# Editing an antibody against Mycoplasma IF-1

Target, translation initiation factor IF-1 from Mycoplasma: MSKDSSKFSLEGKVVKMVTAENVKVELSNKKVMDCHLAKKLKKYSSYILEGDPVIVEIDPYDLSKGKIIERIKVR

Starting antibody Fv: VH: EVQLVESGGGLVKPGGSLRLSCAASGFMFRIYDMHWVRQTPEKRLEWVATIEFIDNDKYFPDSVKGRFTISRDNAKNSLYLQMNSLRAEDTAVYYCARQNWGVTKYPIAGLDVWGQGTTVTVSS VL: DIVMTQTPLSLSVTPGQPASISCKSSQRLLDSFGKTRLNWYLQKPGQSPQLLIYYASNRFSGVPDRFSGSGSGTDFTLKISRVEAEDVGVYYCMQDLDYPYTFGGGTKVEIK

Backbone model:
Amino acid sequence: MSKDSSKFSLEGKVVKMVTAENVKVELSNKKVMDCHLAKKLKKYSSYILEGDPVIVEIDPYDLSKGKIIERIKVR
Amino acid sequence: EVQLVESGGGLVKPGGSLRLSCAASGFMFRIYDMHWVRQTPEKRLEWVATIEFIDNDKYFPDSVKGRFTISRDNAKNSLYLQMNSLRAEDTAVYYCARQNWGVTKYPIAGLDVWGQGTTVTVSS
Amino acid sequence: DIVMTQTPLSLSVTPGQPASISCKSSQRLLDSFGKTRLNWYLQKPGQSPQLLIYYASNRFSGVPDRFSGSGSGTDFTLKISRVEAEDVGVYYCMQDLDYPYTFGGGTKVEIK
């Protein structure tokens, strides 16, 4: 089984957008996790605001930080 | 099959100690918050401990704080409750329970898996 | 601490008739994601508790559609549209919004 198949995702809400490598995200379990943007999202970092709903991908064997892989579109 | 199995209950005198274990199987244990919930002889349910999976933060109600300790071993898929300075009011059936926080493709929440329970009796 | 108050303490129900159980919380149970952190459990005789309803109104997998949860704010209701023999047991509401997590006192449902 590849490492990518072992990862899981949680919904989150951006609490603080410091840099593409330092984003604080409140997860659905109310914990604030240190996250970074996935490579494809780094060019959009100035458009990602506090309160934005996001999808965070988490490696179950490295819970020290998550990867934001998607911004849920707000209309 | 998703399963939680508690063990380690027994009869103990006030002031004594007891260690409960909970063996998990059939799911990826390391990504779930885990809890201990007890049921008194009067059938009231009381939450008594949590260990959160992200950072291993631990939480307890005032009734057991300072006397109970919770821990987990992800390599062994096991959850533990160390109970010290036991009192008669700690007499209960102790359940371990898994908390689901709604993984994005499965928006389920709550304590979705419970063990069968292990009985702790504290009598003078 | 969030106090959870259940009424009635017991119900005796004719088979096939509806039942309704109330749960009131001492404060609102809405989280920052807009979810109402109120769950319902059933403990059948001789068994451990099992999840019935999460987020106040969502049925857990395998729970029959005769069970429905409703409510927002501080007032919540579990309804059983047609009580069956397998529905006998003790029903508990629970909040998982804030520590300490707290349960209601339970409602025993019996068939008469």

The site combines a nonpolar patch (target Phe8, Pro60, Tyr61 and Leu63) with polar stretches (target Glu11 to Lys13 and Ser28 to Lys31). The heavy chain covers the patch and surrounds target Lys31 with acidic side chains, while the light chain meets target Glu11 to Lys13 and Lys30.

Binder residues are marked heavy or light, and numbering is sequential along each chain. The parent is the best design so far. Every structure and every change in binding is a computed prediction, not a measurement.

## Step 1. Heavy phenylalanine 53 to leucine

Scoring this edit suggests poorer predicted binding to the target. In CDR-H2, heavy Phe53 rests against target Phe8 and Leu63. Leucine reaches only Phe8, and neighboring heavy Ile54 loses target Met33. The smaller side chain is still nonpolar but probably cannot span the patch. The parent stays.

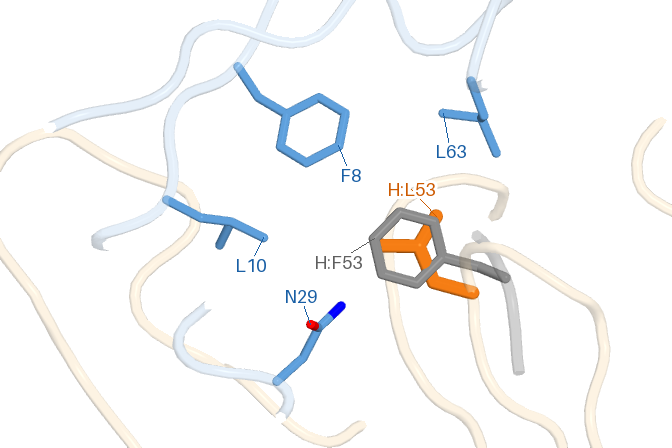
Heavy phenylalanine 53 (gray) to leucine (orange), with target Phe8, Leu10, Asn29 and Leu63 in blue. Dashes in these pictures mark polar contacts in a single prediction; some don't hold up in repeat predictions, and the text doesn't count them.

## Step 2. Heavy phenylalanine 53 to glutamate

Applied to the parent, this edit is predicted to disfavor binding strongly. The complex cannot be modelled reliably, so the new contacts are unknown. A plausible cause is the cost of replacing a ring with a charge beside nonpolar target Phe8 and Leu63. Phenylalanine stays.

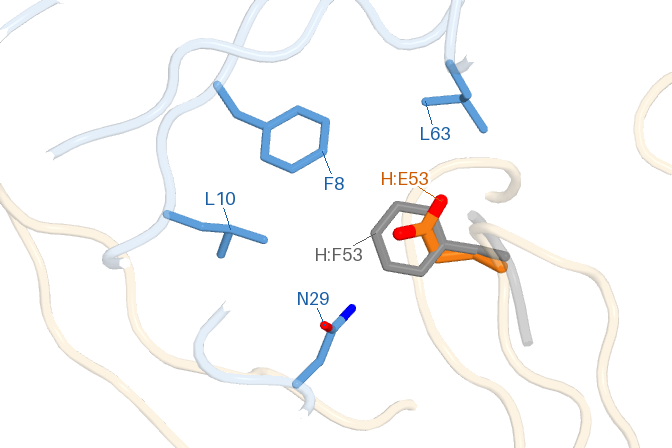
Heavy phenylalanine 53 to glutamate, with target Phe8, Leu10, Asn29 and Leu63.

## Step 3. Light phenylalanine 33 to leucine

Predicted binding after this edit is better than that of the parent. In CDR-L1, light Phe33 lies across target Glu11 to Lys13 and Glu26 to Ser28. Leucine gives up Glu26 and Leu27 but keeps the rest. Elsewhere, light Lys35 gains a salt bridge to target Glu11, and heavy Ile54 loses target Met33. Less bulk may let the loop settle where the charges can pair. The edit is carried forward.

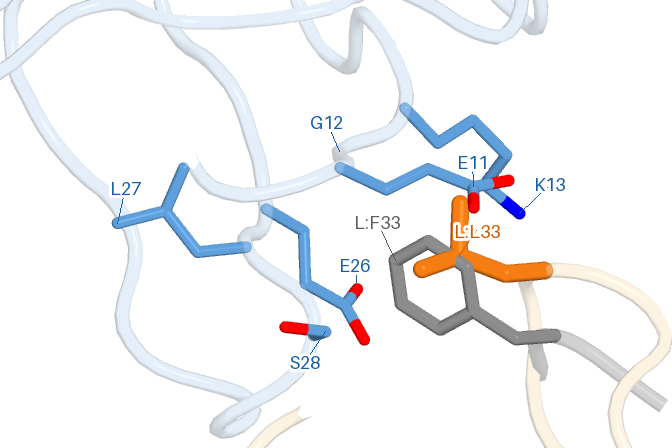
Light phenylalanine 33 to leucine, with target Glu11 to Lys13 and Glu26 to Ser28.

## Step 4. Heavy isoleucine 54 to tyrosine

Judged against the parent, this edit confers essentially no change in predicted binding. The CDR-H2 isoleucine touches target Lys31, and tyrosine extends to Met33 and Leu63 as well. Heavy Met28 gains target Ser6, while heavy Val103 loses target Leu10, so gains and losses may cancel. Isoleucine stays.

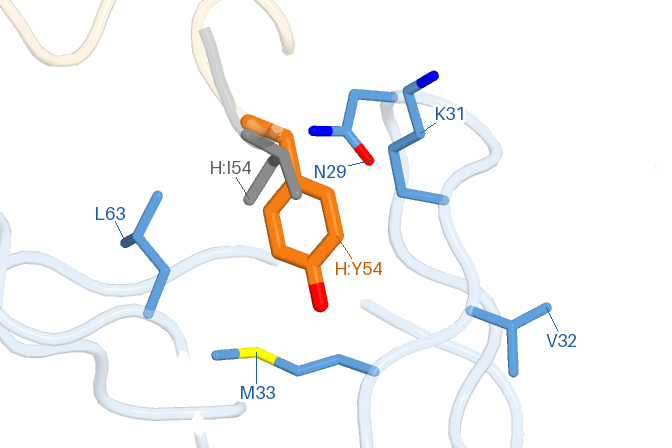
Heavy isoleucine 54 to tyrosine, with target Lys31, Met33 and Leu63.

## Step 5. Heavy glycine 102 to methionine

Under this edit, the computed affinity moves upward. The CDR-H3 glycine makes no lasting contact, whereas methionine lies against target Phe8. Adjacent heavy Val103 gains target Ser9, Glu11 and Ile55, although the backbone of heavy Trp101 loses its hydrogen bond to target Ser28. A flexible nonpolar side chain suits an aromatic surface and may help seat the loop along the target strand. The edit is carried forward.

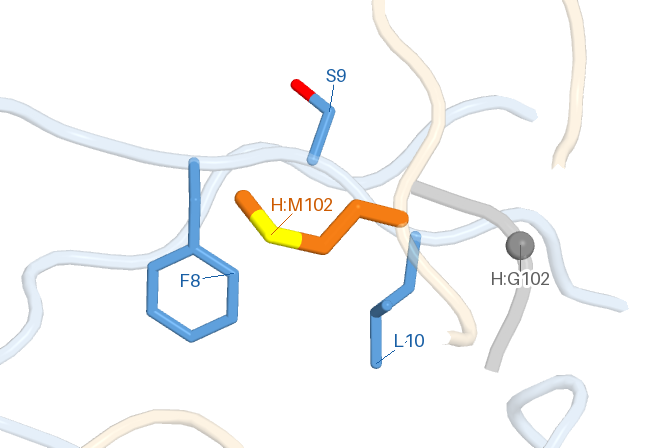
Heavy glycine 102 to methionine, with target Phe8, Ser9 and Leu10.

## Step 6. Heavy methionine 102 to tyrosine

Scoring this edit points to poorer predicted binding. Tyrosine keeps methionine's contact with target Phe8 and adds Leu10. Heavy Arg30 also gains packing against target Pro60, and heavy Pro107 against target Glu11. These additions do not explain the decline; perhaps a rigid ring fits less comfortably than a pliable chain. Methionine stays.

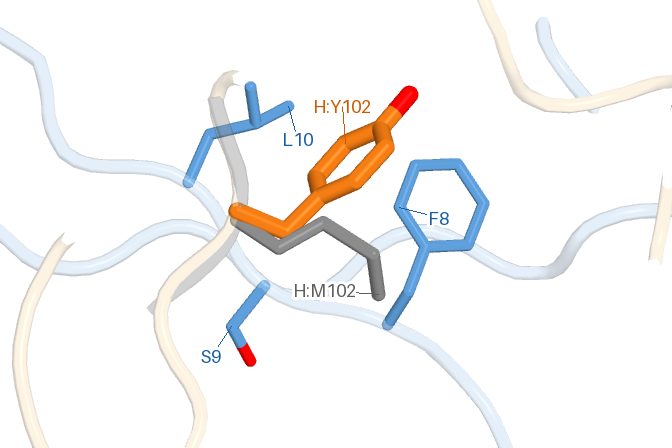
Heavy methionine 102 to tyrosine, with target Phe8, Ser9 and Leu10.

## Step 7. Light lysine 35 to tyrosine

Applied to the parent, this edit is predicted to be neutral for binding. In CDR-L1, the salt bridge to target Glu11 gives way to hydrogen bonds and packing with target Glu11 and Arg75. Light Ser32 loses its backbone hydrogen bond to target Lys13. The exchange appears roughly even, and lysine stays.

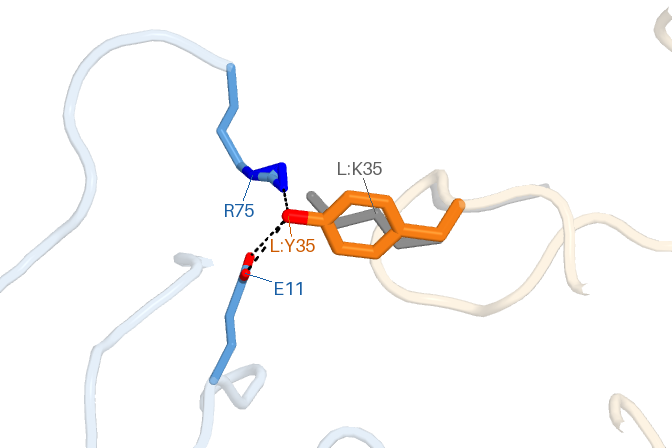
Light lysine 35 to tyrosine, with target Glu11 and Arg75.

## Step 8. Heavy glutamate 52 to aspartate

Modelled binding after this edit is better than that of the parent. Either acid at this CDR-H2 position touches target Lys31 and forms a salt bridge with it, so the differences lie elsewhere. Heavy Asp33 gains packing and a hydrogen bond with target Asn29, and heavy Phe53 reaches target Leu10. Meanwhile, light Ser32 loses hydrogen bonds to target Lys13 and Glu26, and light Leu33 leaves target Ser28.

Aspartate is shorter by one methylene group and may draw the heavy chain closer while preserving the charge pair. The edit is carried forward.

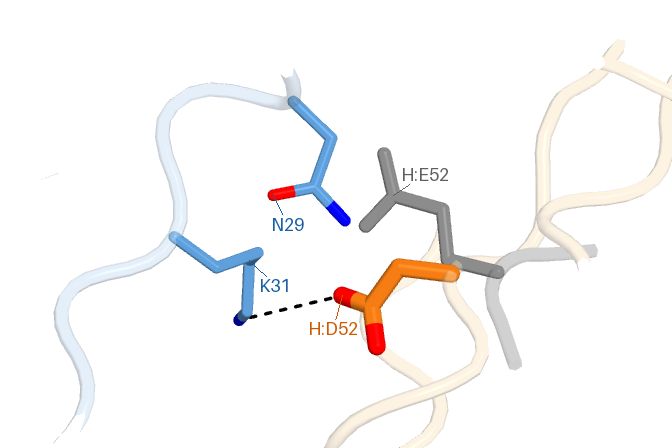
Heavy glutamate 52 to aspartate, with target Asn29 and Lys31.

## Step 9. Heavy arginine 30 to lysine

Judged against the parent, this edit leaves expected binding about the same. From CDR-H1, both residues donate a hydrogen bond to the backbone of target Pro60 and lie against Pro60 and Tyr61. Either long, basic side chain seems to serve. Arginine stays.

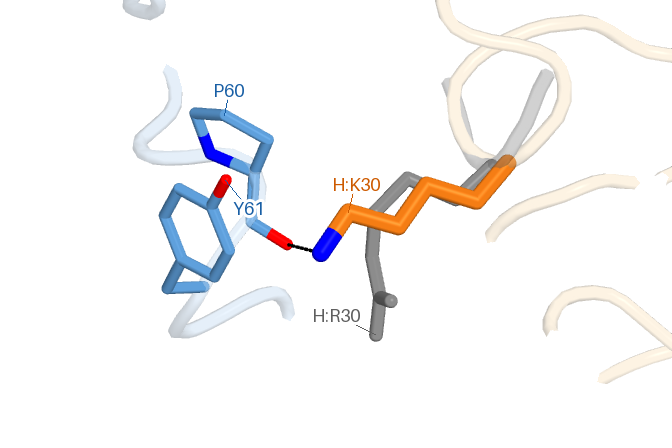
Heavy arginine 30 to lysine, with target Pro60 and Tyr61.

## Step 10. Heavy isoleucine 31 to methionine

Under this edit, predicted affinity holds about level. Methionine retains the CDR-H1 contacts with target Phe8 and Pro60 and adds Ile58. Heavy Met28 and Tyr32 gain target Phe8, but heavy Phe53 trades it for target Ile58, and heavy Arg30 loses target Tyr61. The nonpolar packing appears merely redistributed. Isoleucine stays.

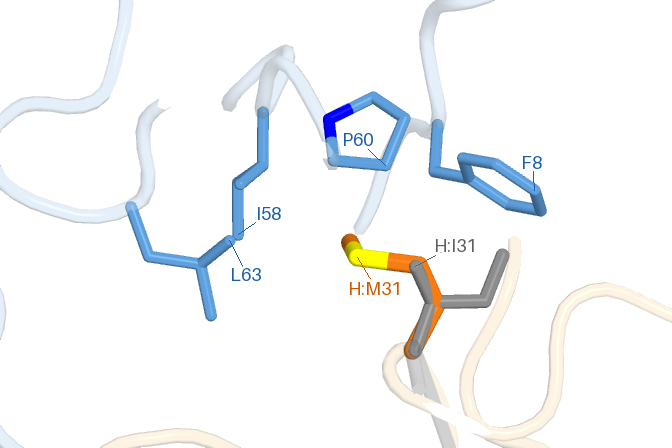
Heavy isoleucine 31 to methionine, with target Phe8, Ile58, Pro60 and Leu63.

## Step 11. Heavy aspartate 55 to tryptophan

Scoring this edit suggests essentially unchanged binding in the model. A CDR-H2 salt bridge to target Lys31 is replaced by ring packing against that lysine, which also gains packing from heavy Asp57 and a hydrogen bond from heavy Tyr59. Lysine offers a hydrocarbon stem as well as a charged tip, which may explain why both arrangements serve. Aspartate stays.

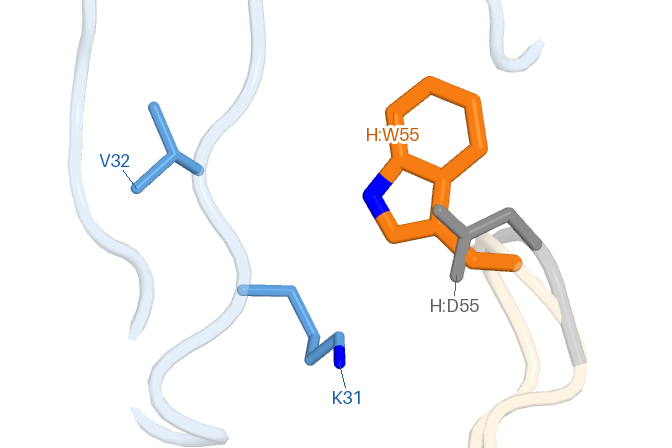
Heavy aspartate 55 to tryptophan, with target Lys31 and Val32.

## Step 12. Heavy tryptophan 101 to tyrosine

Applied to the parent, this edit is neutral for computed binding. Both rings reach from CDR-H3 to target Leu10, Ser28 and Asn29, and with tyrosine, heavy Met102 also touches target Leu10. The smaller ring apparently covers this surface adequately. Tryptophan stays.

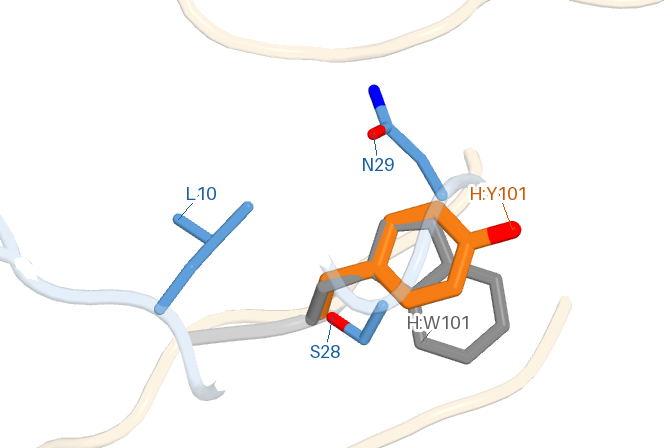
Heavy tryptophan 101 to tyrosine, with target Leu10, Ser28 and Asn29.

## Step 13. Light serine 32 to lysine

Predicted binding after this edit is on par with that of the parent. The CDR-L1 serine touches target Lys13, whereas lysine lies against target Glu26 and forms a salt bridge with it. The cost of stripping water from both charges may offset their attraction. Serine stays.

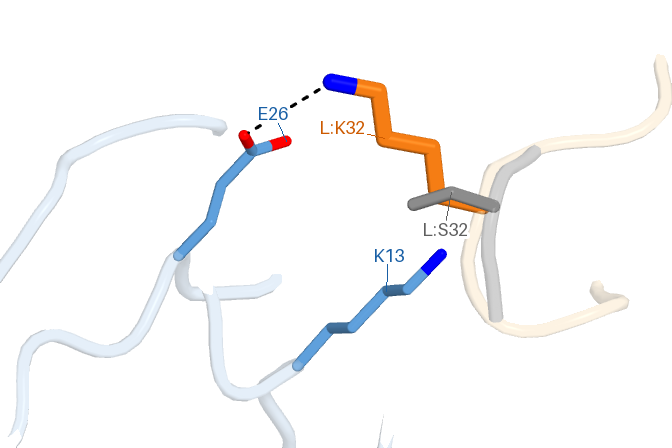
Light serine 32 to lysine, with target Lys13 and Glu26.

## Step 14. Light leucine 97 to valine

Judged against the parent, this edit confers no appreciable change in modelled binding. This CDR-L3 position hydrogen-bonds to target Lys30 through its backbone both before and after, which probably explains why the side chain matters little. Light Ser32 regains a hydrogen bond to target Glu26 without evident benefit. Leucine stays.

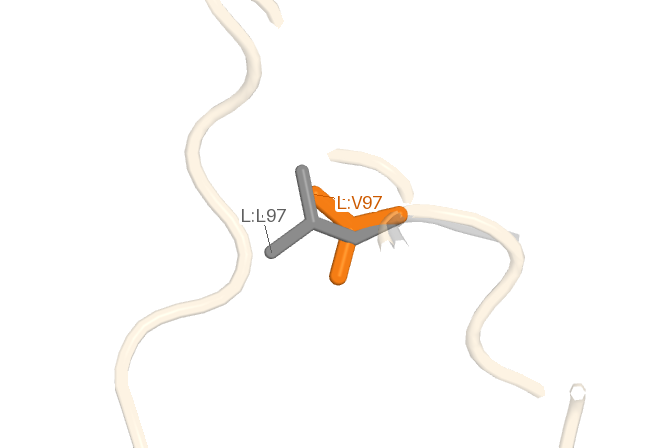
Light leucine 97 to valine, with no target residue near enough to be drawn.

## Step 15. Heavy aspartate 33 to phenylalanine

Under this edit, predicted affinity moves sharply downward. In CDR-H1, aspartate touches target Asn29 and hydrogen-bonds to it. Phenylalanine touches target Asn29 and Lys31 but cannot make that bond. Heavy Phe53 loses target Leu10, heavy Trp101 loses target Asn29, and the hydrogen bond between the backbones of heavy Val103 and target Ser9 disappears.

New packing of heavy Ile54 on target Met33 and a hydrogen bond from light Arg37 to target Ser28 do not compensate. The bulky ring probably displaces neighboring loops as well as removing a polar partner. Aspartate stays.

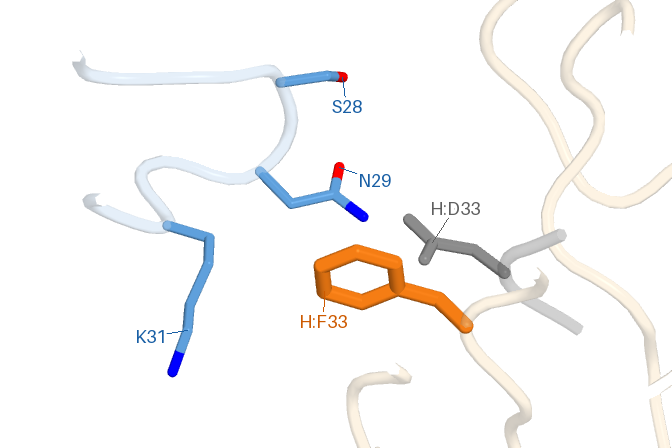
Heavy aspartate 33 to phenylalanine, with target Ser28, Asn29 and Lys31.

## Step 16. Heavy tryptophan 101 to asparagine

Scoring this edit suggests about the same predicted binding. Asparagine keeps target Leu10 but gives up Ser28 and Asn29, while light Leu33 picks up target Ser28. Together with step 12, this implies that the position does not need a ring. Tryptophan stays.

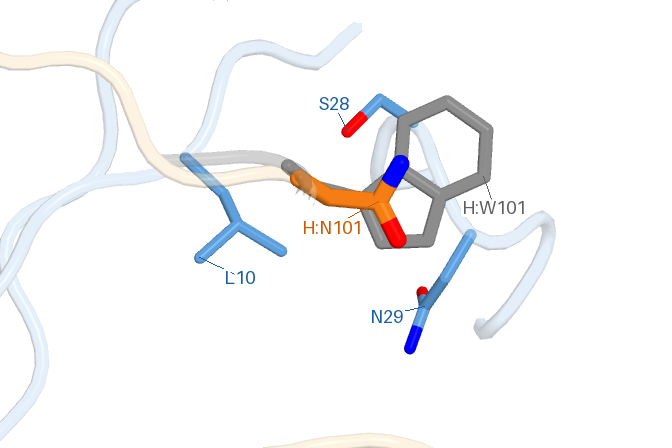
Heavy tryptophan 101 to asparagine, with target Leu10, Ser28 and Asn29.

## The resulting design

The best design carries light phenylalanine 33 to leucine, heavy glycine 102 to methionine and heavy glutamate 52 to aspartate. It is predicted to bind far better than the start, and its interface is modelled with confidence.

Final sequence: VH: EVQLVESGGGLVKPGGSLRLSCAASGFMFRIYDMHWVRQTPEKRLEWVATIDFIDNDKYFPDSVKGRFTISRDNAKNSLYLQMNSLRAEDTAVYYCARQNWMVTKYPIAGLDVWGQGTTVTVSS VL: DIVMTQTPLSLSVTPGQPASISCKSSQRLLDSLGKTRLNWYLQKPGQSPQLLIYYASNRFSGVPDRFSGSGSGTDFTLKISRVEAEDVGVYYCMQDLDYPYTFGGGTKVEIK

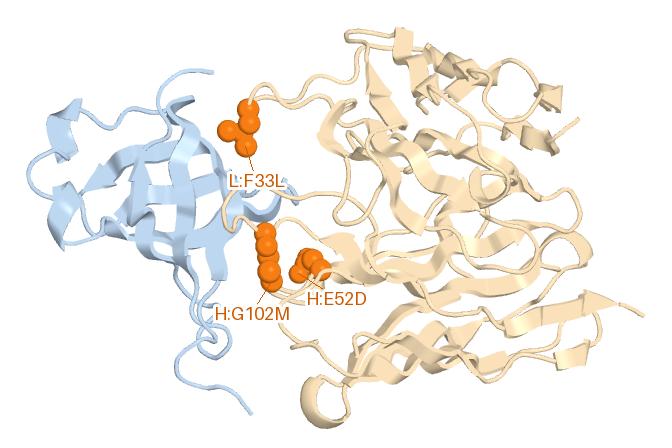
The whole final complex, with the target pale blue, the binder pale orange and the side chains that differ from the start as orange spheres.

## What this target wants

Around target Phe8, the predictions favor fitted nonpolar side chains: phenylalanine at heavy 53 and flexible methionine at heavy 102, with heavy Val103 pairing its backbone with target Ser9. At target Asn29 and Lys31, they favor short acids, heavy Asp33 and Asp52. Against target Glu11 to Lys13, they prefer leucine to phenylalanine at light 33, with lysine or tyrosine at light 35 engaging the target glutamate.

Heavy 30, 31, 54, 55 and 101 and light 32 and 97 tolerate the replacements tried, and extra contacts alone do not ensure better predicted binding. The predictions disfavor leucine at heavy 53 and tyrosine at heavy 102. Above all, they argue against a negative charge at heavy 53 or a bulky nonpolar ring at heavy 33.